Redesigning a nanobody loop by loop against a helical repeat protein

A surface built from packed helices poses a mixed chemical problem. On this target, leucines, methionines and a phenylalanine form greasy patches that reward close-fitting nonpolar side chains. Threaded among them are arginines, lysines and glutamines, which keep their hold on water unless a partner offers charge or hydrogen bonds in return. A binder must cover the grease without stranding the polar groups.

The target is a tetratricopeptide repeat group 5 domain-containing protein from Alcaligenaceae, possibly one domain of it. The binder is a nanobody, a single antibody domain that makes contact mainly through three variable loops, the CDRs. Structures and outcomes alike were computed from predicted complexes, and nothing was measured. Residues are numbered sequentially along each chain, not by an antibody scheme.

Target sequence: MACDVLRVLAYAQLQNNQPGNALTLLTALGYLDGLDVRSRAMKALAQLRGGAPADALATLQEGTDKGEDMPLFNLIRAQAYMKQGQTTLARAAMQRFVSTRDRAPNLSPKR

Starting nanobody: QVQLQESGGGLVQAGGSLRLSCAASGTIDYTYNSGWYRQAPGKEREFVATILEEDFTFYADSVKGRFTISRDNAKNTVYLQMNSLKPEDTAVYYCAVIEGGYGVSYYWGQGTQVTVSS

The two are predicted to dock like this:
Amino acid sequence: MACDVLRVLAYAQLQNNQPGNALTLLTALGYLDGLDVRSRAMKALAQLRGGAPADALATLQEGTDKGEDMPLFNLIRAQAYMKQGQTTLARAAMQRFVSTRDRAPNLSPKR
Amino acid sequence: QVQLQESGGGLVQAGGSLRLSCAASGTIDYTYNSGWYRQAPGKEREFVATILEEDFTFYADSVKGRFTISRDNAKNTVYLQMNSLKPEDTAVYYCAVIEGGYGVSYYWGQGTQVTVSS
């Protein structure tokens, strides 16, 4: 219940271009309940939008080390690599992203 | 929320050119991707091109070298310049804004028809 509220508030802060607030909320969520793959992607996105692309990449790597993956990881990696001037790595990440999205995405309700 | 309106489609002979425009209302911040997808009759919607922050561009292999995506942030408008058009480029072209918040969300325009005759 409280952790669901933190997820919703963090998403709202990202939508309102407040990545620092989102990161604070997601750090608290990590201590309380741990981060699922979607909340980890949100944390990395908050770090990216907050001007910390290296931290975003590290946050995603922690998830990858635990076997987590979702298309948003590669979209965030591409943007983080571009902010670091690493164009070759950005293109590789985009190639992986579009390979999982060569069809129009259809976000179905959670089953 | 983002609302998208495409324009610039039409009928063109093979070898010709068209420029598509996508005007966005609302805020497209530095973390959203803008891009183009297309759907030919009887086929799945497929990726065409995307433009990210710092004007990073990425293209489907089938259009690379012929199509150019660009952006005018002052006008919140994304363009697709399509040169050397082929009949297989015939499709409805959709502008897309990709939001990455809690997952990947796509905001789509209504589409604009591009028809390339031989």

In the starting model, binder Leu52, Phe56 and Phe58 of CDR2 lay on a nonpolar stretch around target Leu75, Met82 and Met94. In CDR3, binder Tyr102 sat against target Tyr11, Arg38 and Met42, while Val104 met Leu72 and Phe97. Framework residues Arg45 and Phe47 touched target Ala104 and Val98. Each trial below was made on the baseline, the best design up to that point.

Trial 1 took the mutation Gly103 to Asp in CDR3. The glycine, having no side chain, only grazed target Met70 and Leu72. The mutation was predicted to be neutral, and the baseline stayed as it was. Asp103 did form a salt bridge with target Arg38. Perhaps the gain from pairing the charges was offset by the cost of stripping water from both.

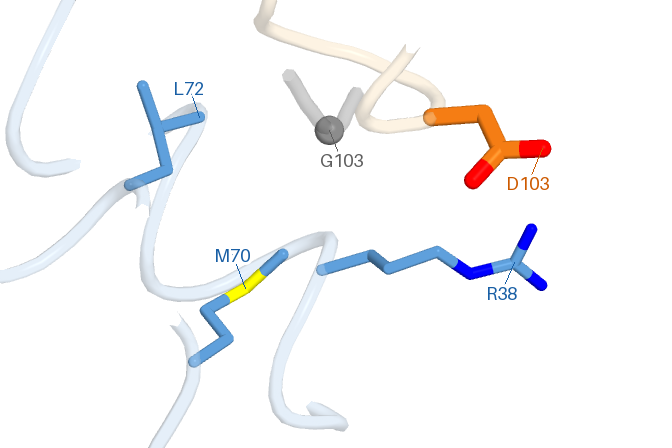
Close-up of Gly103 to Asp, with the old side chain in gray, the new one in orange, and target Arg38, Met70 and Leu72 in blue. Here and below, any dashes link polar atoms that lie close in one sampled model; a bond that most other predictions lack is treated as absent in the text.

Trial 2 tested Gly100 to Ile, also in CDR3. This glycine brushed target Leu45, Arg49 and Leu72. The calculation saw no real difference, so the glycine was kept. Ile100 packed against target Leu72 and Leu75, the modelled pose shifted, and binder Trp108 gained a contact with target Pro105. Nonpolar surface meeting leucines is sensible chemistry, but the contacts do not show why it brought no predicted gain.

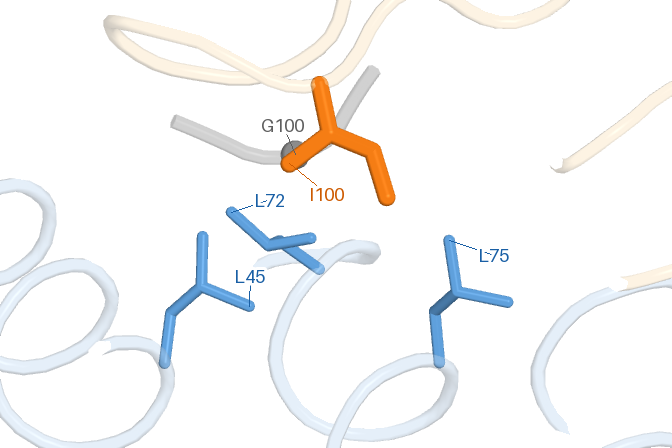
Close-up of Gly100 to Ile, with target Leu45, Leu72 and Leu75.

Trial 3 made the mutation Phe56 to Leu in CDR2. The phenylalanine lay across target Met82, Ala90, Arg91 and Met94. The mutation was expected to hurt, and it was dropped. Leu56 kept only the contact with Met82. The likely reason is size: leucine is smaller than phenylalanine and covered less of this patch.

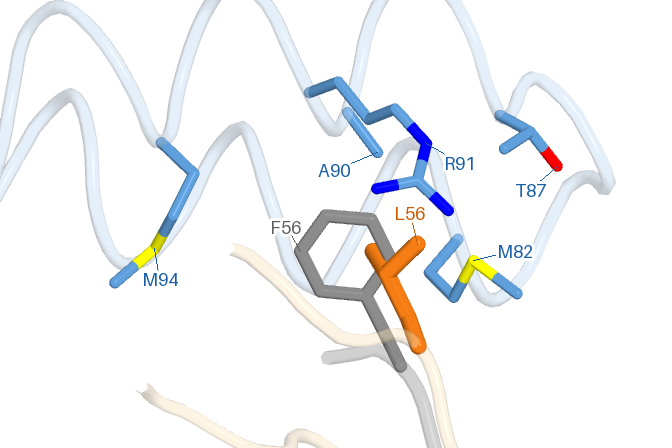
Close-up of Phe56 to Leu, with target Met82, Thr87, Ala90, Arg91 and Met94.

Trial 4 changed Asp29 to Phe in CDR1. The aspartate had no lasting contact with the target. Predicted affinity rose, and Phe29 was carried into a new baseline. The new ring packed against target Gln15, and the neighboring binder Tyr30 picked up a contact with target Asn17. A plausible reading is that a large aromatic side chain could reach a surface that the short, charged one had left uncovered.

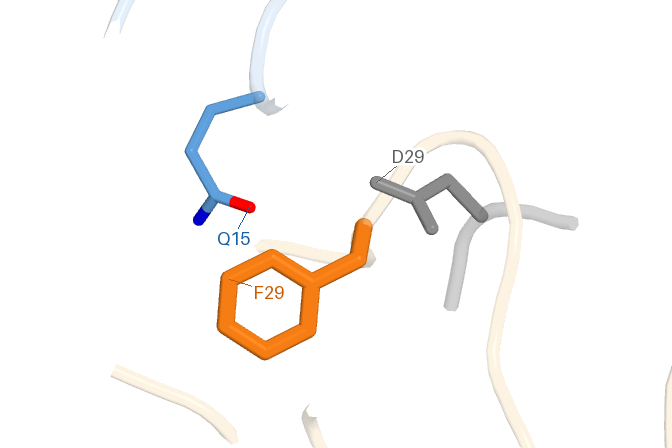
Close-up of Asp29 to Phe, with the old binder laid onto the new pose and target Gln15 shown.

Trial 5 tried Tyr32 to Asp, in the same loop. Tyr32 made no steady contact with the target. The calculation disfavored the mutation, and Tyr32 stayed. Asp32 made no steady contact either, so the interface does not explain the fall. An indirect effect, such as a change in how the loop is supported, is possible but was not shown.

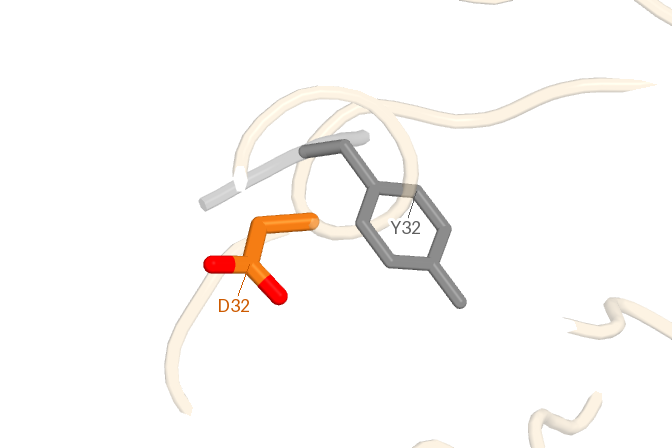
Close-up of Tyr32 to Asp; no target residue lies near enough to be drawn.

Trial 6 replaced Tyr106 with Ser, near the end of CDR3. In this baseline the tyrosine made only a glancing contact with target Phe97. The mutation was predicted to be deleterious and was not kept. Ser106 had no steady contact and the pose shifted: binder Asn33 and Ile98 gained packing on target Leu75 and Phe97, while Tyr30 lost Asn17 and Glu99 lost a hydrogen bond to Tyr11. Losing a large aromatic side chain may have cost more than these rearrangements returned.

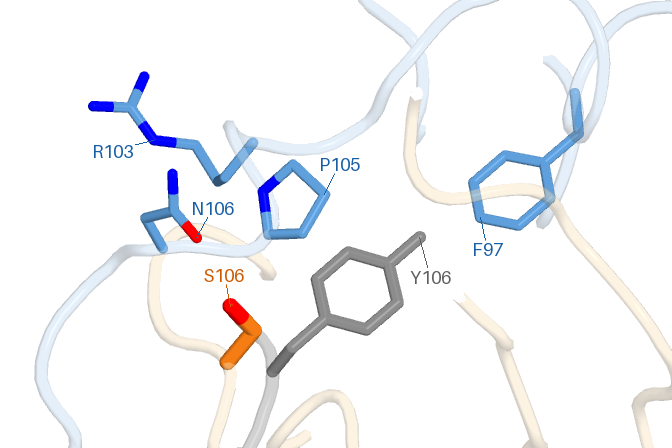
Close-up of Tyr106 to Ser, with target Phe97, Arg103, Pro105 and Asn106.

Trial 7 made the mutation Glu53 to Gln in CDR2. The glutamate formed a salt bridge with target Arg49. Little change was predicted, and Glu53 remained in the baseline. Gln53, uncharged but of similar size, still packed against Arg49. That surviving contact may explain why losing the charge pair appeared to cost so little.

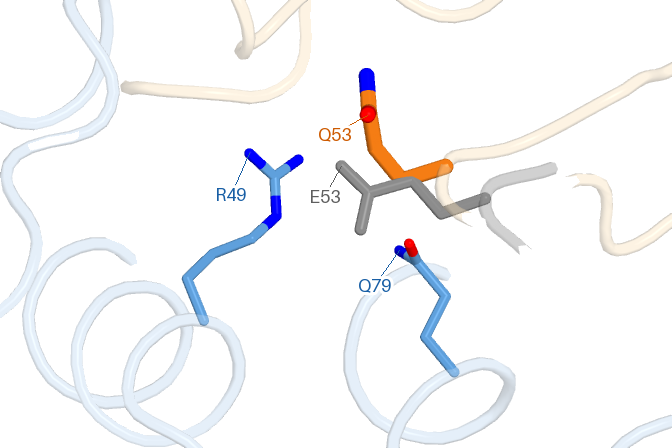
Close-up of Glu53 to Gln, with target Arg49 and Gln79.

Trial 8 turned to Tyr102 in CDR3, mutated to Phe. The tyrosine packed against target Tyr11, Arg38 and Met42. Predicted affinity fell, and Tyr102 was retained. Phe102 held Tyr11 and reached Val8, and its backbone hydrogen-bonded to Arg38, but the side chain's packing on Arg38 and Met42 was gone. The two residues differ only by a hydroxyl group, so that polar group probably helps tyrosine suit this mixed pocket.

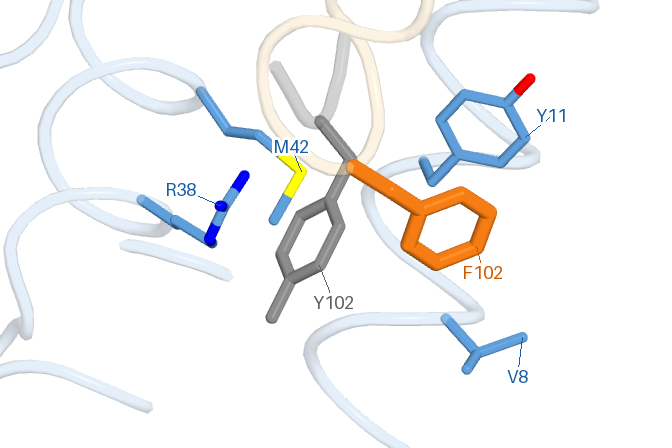
Close-up of Tyr102 to Phe, with target Val8, Tyr11, Arg38 and Met42.

Trial 9 combined three mutations: Thr50 to Ile and Phe56 to Pro in CDR2, and Tyr107 to Leu in CDR3. Thr50 skimmed target Met94, Phe56 packed on Met82, Ala90 and Met94, and Tyr107 had no steady contact. Together they were predicted to be beneficial, and all three entered the baseline. Ile50 now packed on Met94, Pro56 kept Met82, and Leu107 still touched nothing steadily. Binder Phe58 gained Met82 and Ala90, giving up Gln95 and Val98. Phe58 may have filled space that Phe56 had occupied, but the trial cannot say which mutation mattered.

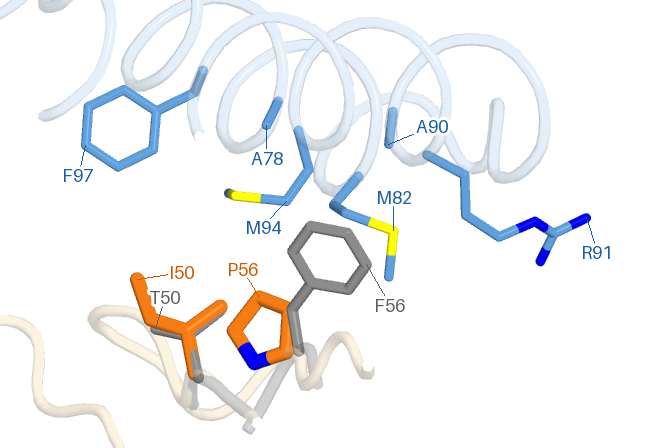
Close-up of Phe56 to Pro and Thr50 to Ile, with target Ala78, Met82, Ala90, Arg91, Met94 and Phe97.

Trial 10 introduced Ser105 to Trp in CDR3. The serine had no steady contact with the target. The mutation was expected to hurt, and the baseline was unchanged. Trp105 merely grazed target Arg38. Elsewhere, binder Glu44 gained a salt bridge with Arg101, but Glu99 lost its hydrogen bond to Gln15 and Tyr102 lost its backbone hydrogen bond to Arg38. The bulk of tryptophan may have disturbed the loop without earning a firm contact.

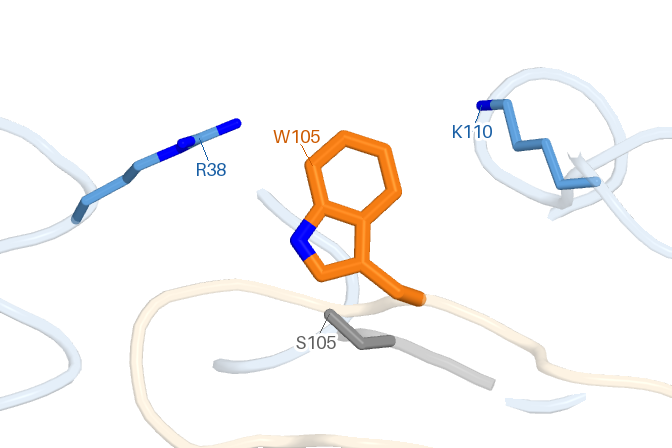
Close-up of Ser105 to Trp, with target Arg38 and Lys110.

Trial 11 repeated Tyr102 to Phe on the newer baseline. Here the tyrosine packed on target Tyr11, Arg38 and Met42, and its backbone hydrogen-bonded to Arg38. Again the calculation disfavored phenylalanine, and Tyr102 stayed. Phe102 preserved the backbone bond and the packing on Tyr11 and Met42, but not that on Arg38. The missing hydroxyl is again the likeliest culprit.

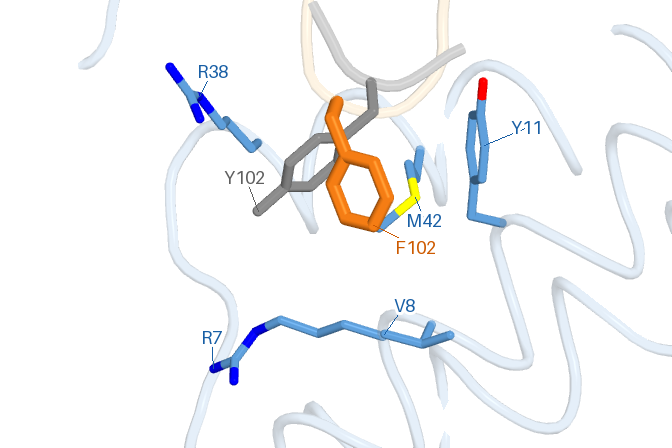
Close-up of Tyr102 to Phe on the newer baseline, with target Arg7, Val8, Tyr11, Arg38 and Met42.

Trial 12 changed three CDR3 residues at once: Tyr102 to Met, Val104 to Thr and Tyr106 to His. Tyr102 had the contacts just described, Val104 packed on target Pro71, Leu72 and Phe97, and Tyr106 on Arg103 and Pro105. Predicted affinity dropped sharply, and none of the three was kept. Met102 held only Tyr11 and the backbone bond to Arg38, while Thr104 and His106 made no steady contact. The shared loss of nonpolar and aromatic packing is a likely cause, though the blame cannot be divided.

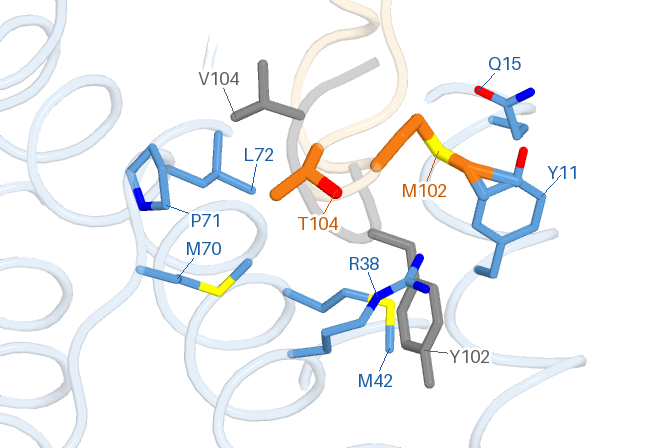
Close-up of Tyr102 to Met and Val104 to Thr, with target Tyr11, Gln15, Arg38, Met42, Met70, Pro71 and Leu72.

Trial 13 tested Tyr102 to Leu alone. The tyrosine's contacts were still Tyr11, Arg38 and Met42, plus the backbone bond to Arg38. This mutation was predicted to be strongly deleterious, and it was discarded. Leu102 kept everything except the side-chain packing on Arg38. Leucine is nonpolar but has neither ring nor hydroxyl, so grease alone seems insufficient here.

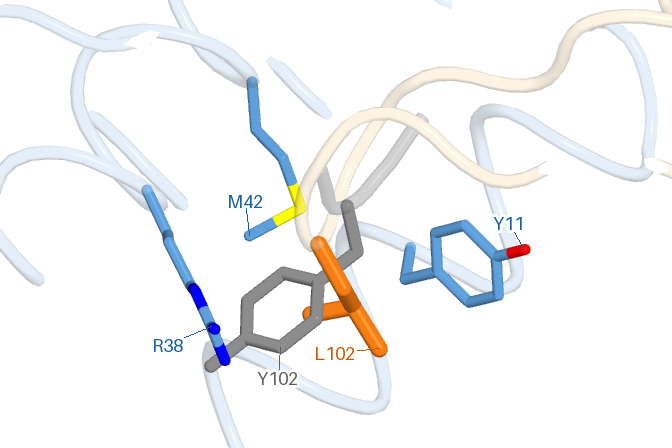
Close-up of Tyr102 to Leu, with target Tyr11, Arg38 and Met42.

Trial 14 put Ile at the same position, replacing Tyr102 and facing the same target residues. It too was expected to hurt, and the tyrosine remained. Ile102 packed on Tyr11 and Arg38 but lost Met42 and the backbone bond, and binder Tyr106 let go of Pro105. A branched aliphatic side chain is probably too small to span what tyrosine covers.

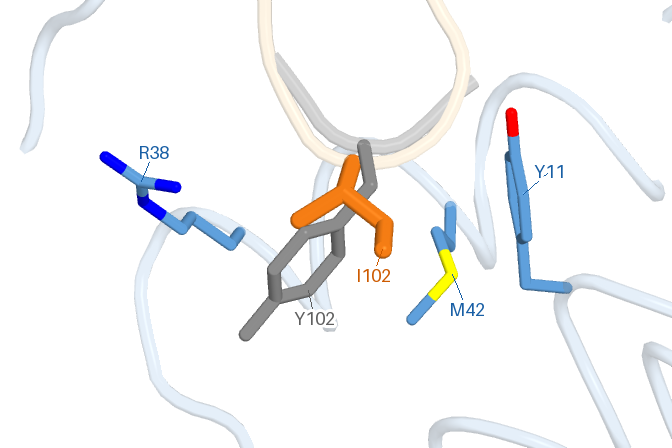
Close-up of Tyr102 to Ile, with target Tyr11, Arg38 and Met42.

Trial 15 returned to Gly100, now mutated to Thr. The glycine just grazed target Leu45 and Leu72. The calculation favored the mutation, and Thr100 joined the baseline. Its side chain hydrogen-bonded to target Arg49 and packed on Leu72, and its backbone hydrogen-bonded to Gln15. Binder Val104 and Tyr106 lost contacts with Pro71 and Pro105. Threonine is small and carries both a methyl and a hydroxyl, which plausibly suits a spot where leucine and arginine meet.

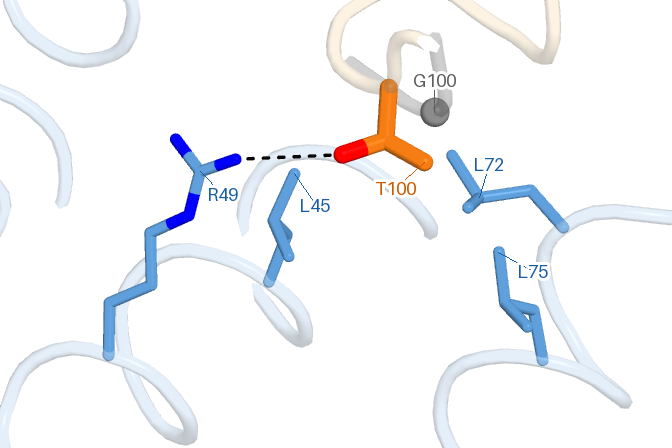
Close-up of Gly100 to Thr, with target Leu45, Arg49, Leu72 and Leu75.

Trial 16 made the mutation Tyr30 to His in CDR1. The tyrosine's side chain hydrogen-bonded to the backbone of target Gln15. The mutation was predicted to be neutral, and Tyr30 was kept. His30 lost that bond but packed on Gln15. Both side chains are aromatic and polar, which may be why one could stand in for the other.

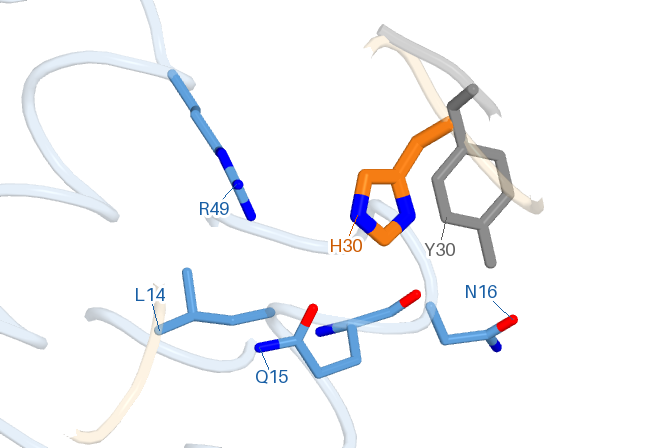
Close-up of Tyr30 to His, with target Leu14, Gln15, Asn16 and Arg49.

Trial 17 retried Ser105 to Trp on the current baseline, where the serine still lacked a steady target contact. Predicted affinity fell once more, and Ser105 stayed. Trp105 found no steady contact, although binder Val104 regained Pro71. As before, added bulk without a partner offers a reasonable but unproven explanation.

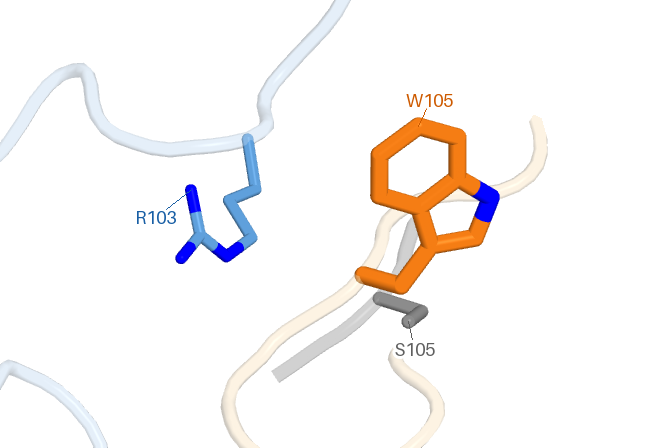
Close-up of Ser105 to Trp on the current baseline, with target Arg103.

Trial 18 revisited Tyr32 to Asp, again at a position with no steady target contact. This time almost no difference was predicted, and the baseline did not move. Asp32 also touched nothing steadily. The same mutation had looked harmful in the earlier baseline; the contacts do not explain the change, which leaves the position's role uncertain.

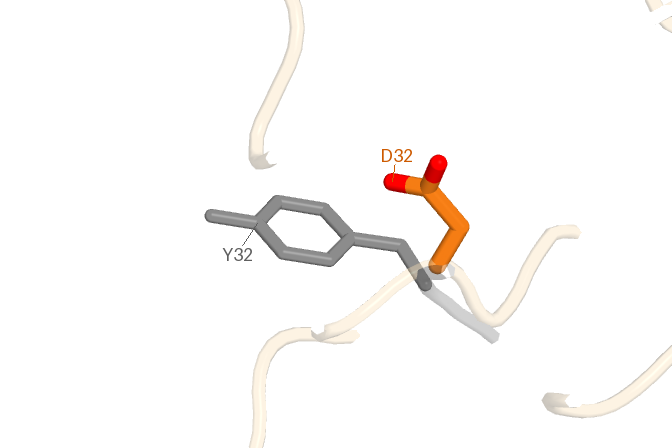
Close-up of Tyr32 to Asp on the current baseline; no target residue lies near enough to be drawn.

Trial 19 changed Thr100 to Asp. The threonine hydrogen-bonded to target Arg49, packed on Leu72, and made its backbone bond to Gln15. The mutation was predicted to be severely deleterious, and Thr100 was kept. Asp100 formed a salt bridge with Arg49 and packed on Leu45 and Leu75, but the contacts with Gln15 and Leu72 disappeared. Placing a full charge beside leucines was probably costly, even with an arginine nearby.

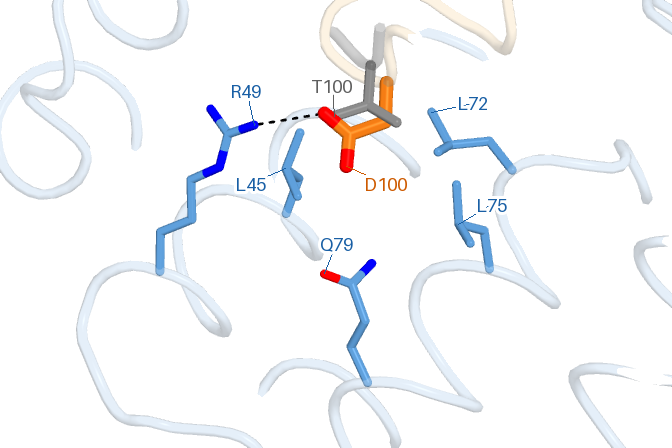
Close-up of Thr100 to Asp, with target Leu45, Arg49, Leu72, Leu75 and Gln79.

The best design overall was therefore the baseline set in trial 15. It carries Phe29, Ile50, Pro56, Thr100 and Leu107, and its predicted affinity is far above that of the starting nanobody.

Final nanobody: QVQLQESGGGLVQAGGSLRLSCAASGTIFYTYNSGWYRQAPGKEREFVAIILEEDPTFYADSVKGRFTISRDNAKNTVYLQMNSLKPEDTAVYYCAVIETGYGVSYLWGQGTQVTVSS

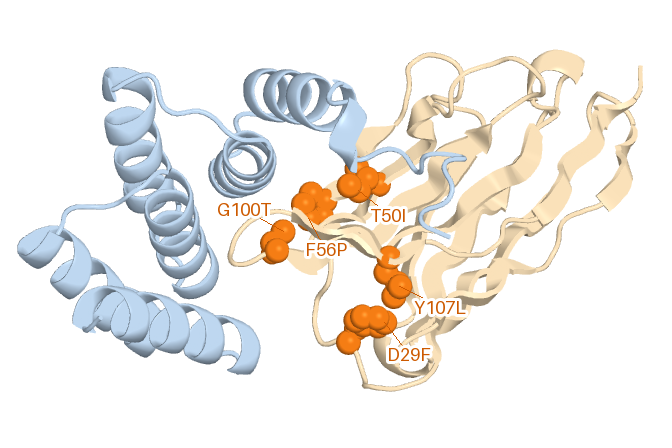
The whole final complex, with the target in pale blue, the binder in pale orange, and the side chains that differ from the start as orange spheres.

What, then, does this target want from a binder? The clearest demand is at binder position 102, where the predictions favor tyrosine. Phe, Leu and Ile each lowered predicted affinity, and Met did so as part of a group. None kept tyrosine's full set of packing contacts with target Tyr11, Arg38 and Met42. An aromatic ring with a polar tip appears to be needed.

At position 100, a small side chain with both polar and nonpolar character is favored. Thr was expected to help, Ile was neutral on an earlier baseline, and Asp was strongly disfavored despite its salt bridge with Arg49. Likewise, the new salt bridge from Asp103 to Arg38 brought no predicted gain, and losing the one from Glu53 cost little. A charge pair by itself is weak evidence of a better design here.

CDR2 should cover the nonpolar patch around target Leu75, Met82 and Met94. In the final model Ile50, Leu52, Pro56 and Phe58 share that work. Leu56 was unfavorable when tried alone, whereas Pro56 came in with two other mutations, so its own value is unknown. In CDR1, Phe29 was favored over Asp, though it has no steady contact in the final model, and position 30 tolerated either Tyr or His.

Near the end of CDR3, it seems wise to keep Tyr106, since Ser was disfavored there, and to avoid bulky Trp at position 105, which was disfavored twice. Val104 packs on target Leu72 and Phe97, but its replacement was tested only in a group, so its importance remains an inference. One loose end is binder Lys64, which sits near target Arg91 with the same charge; no trial examined it. Overall, the predictions favor side chains that match both the grease and the polar groups around it, over added bulk or charge alone.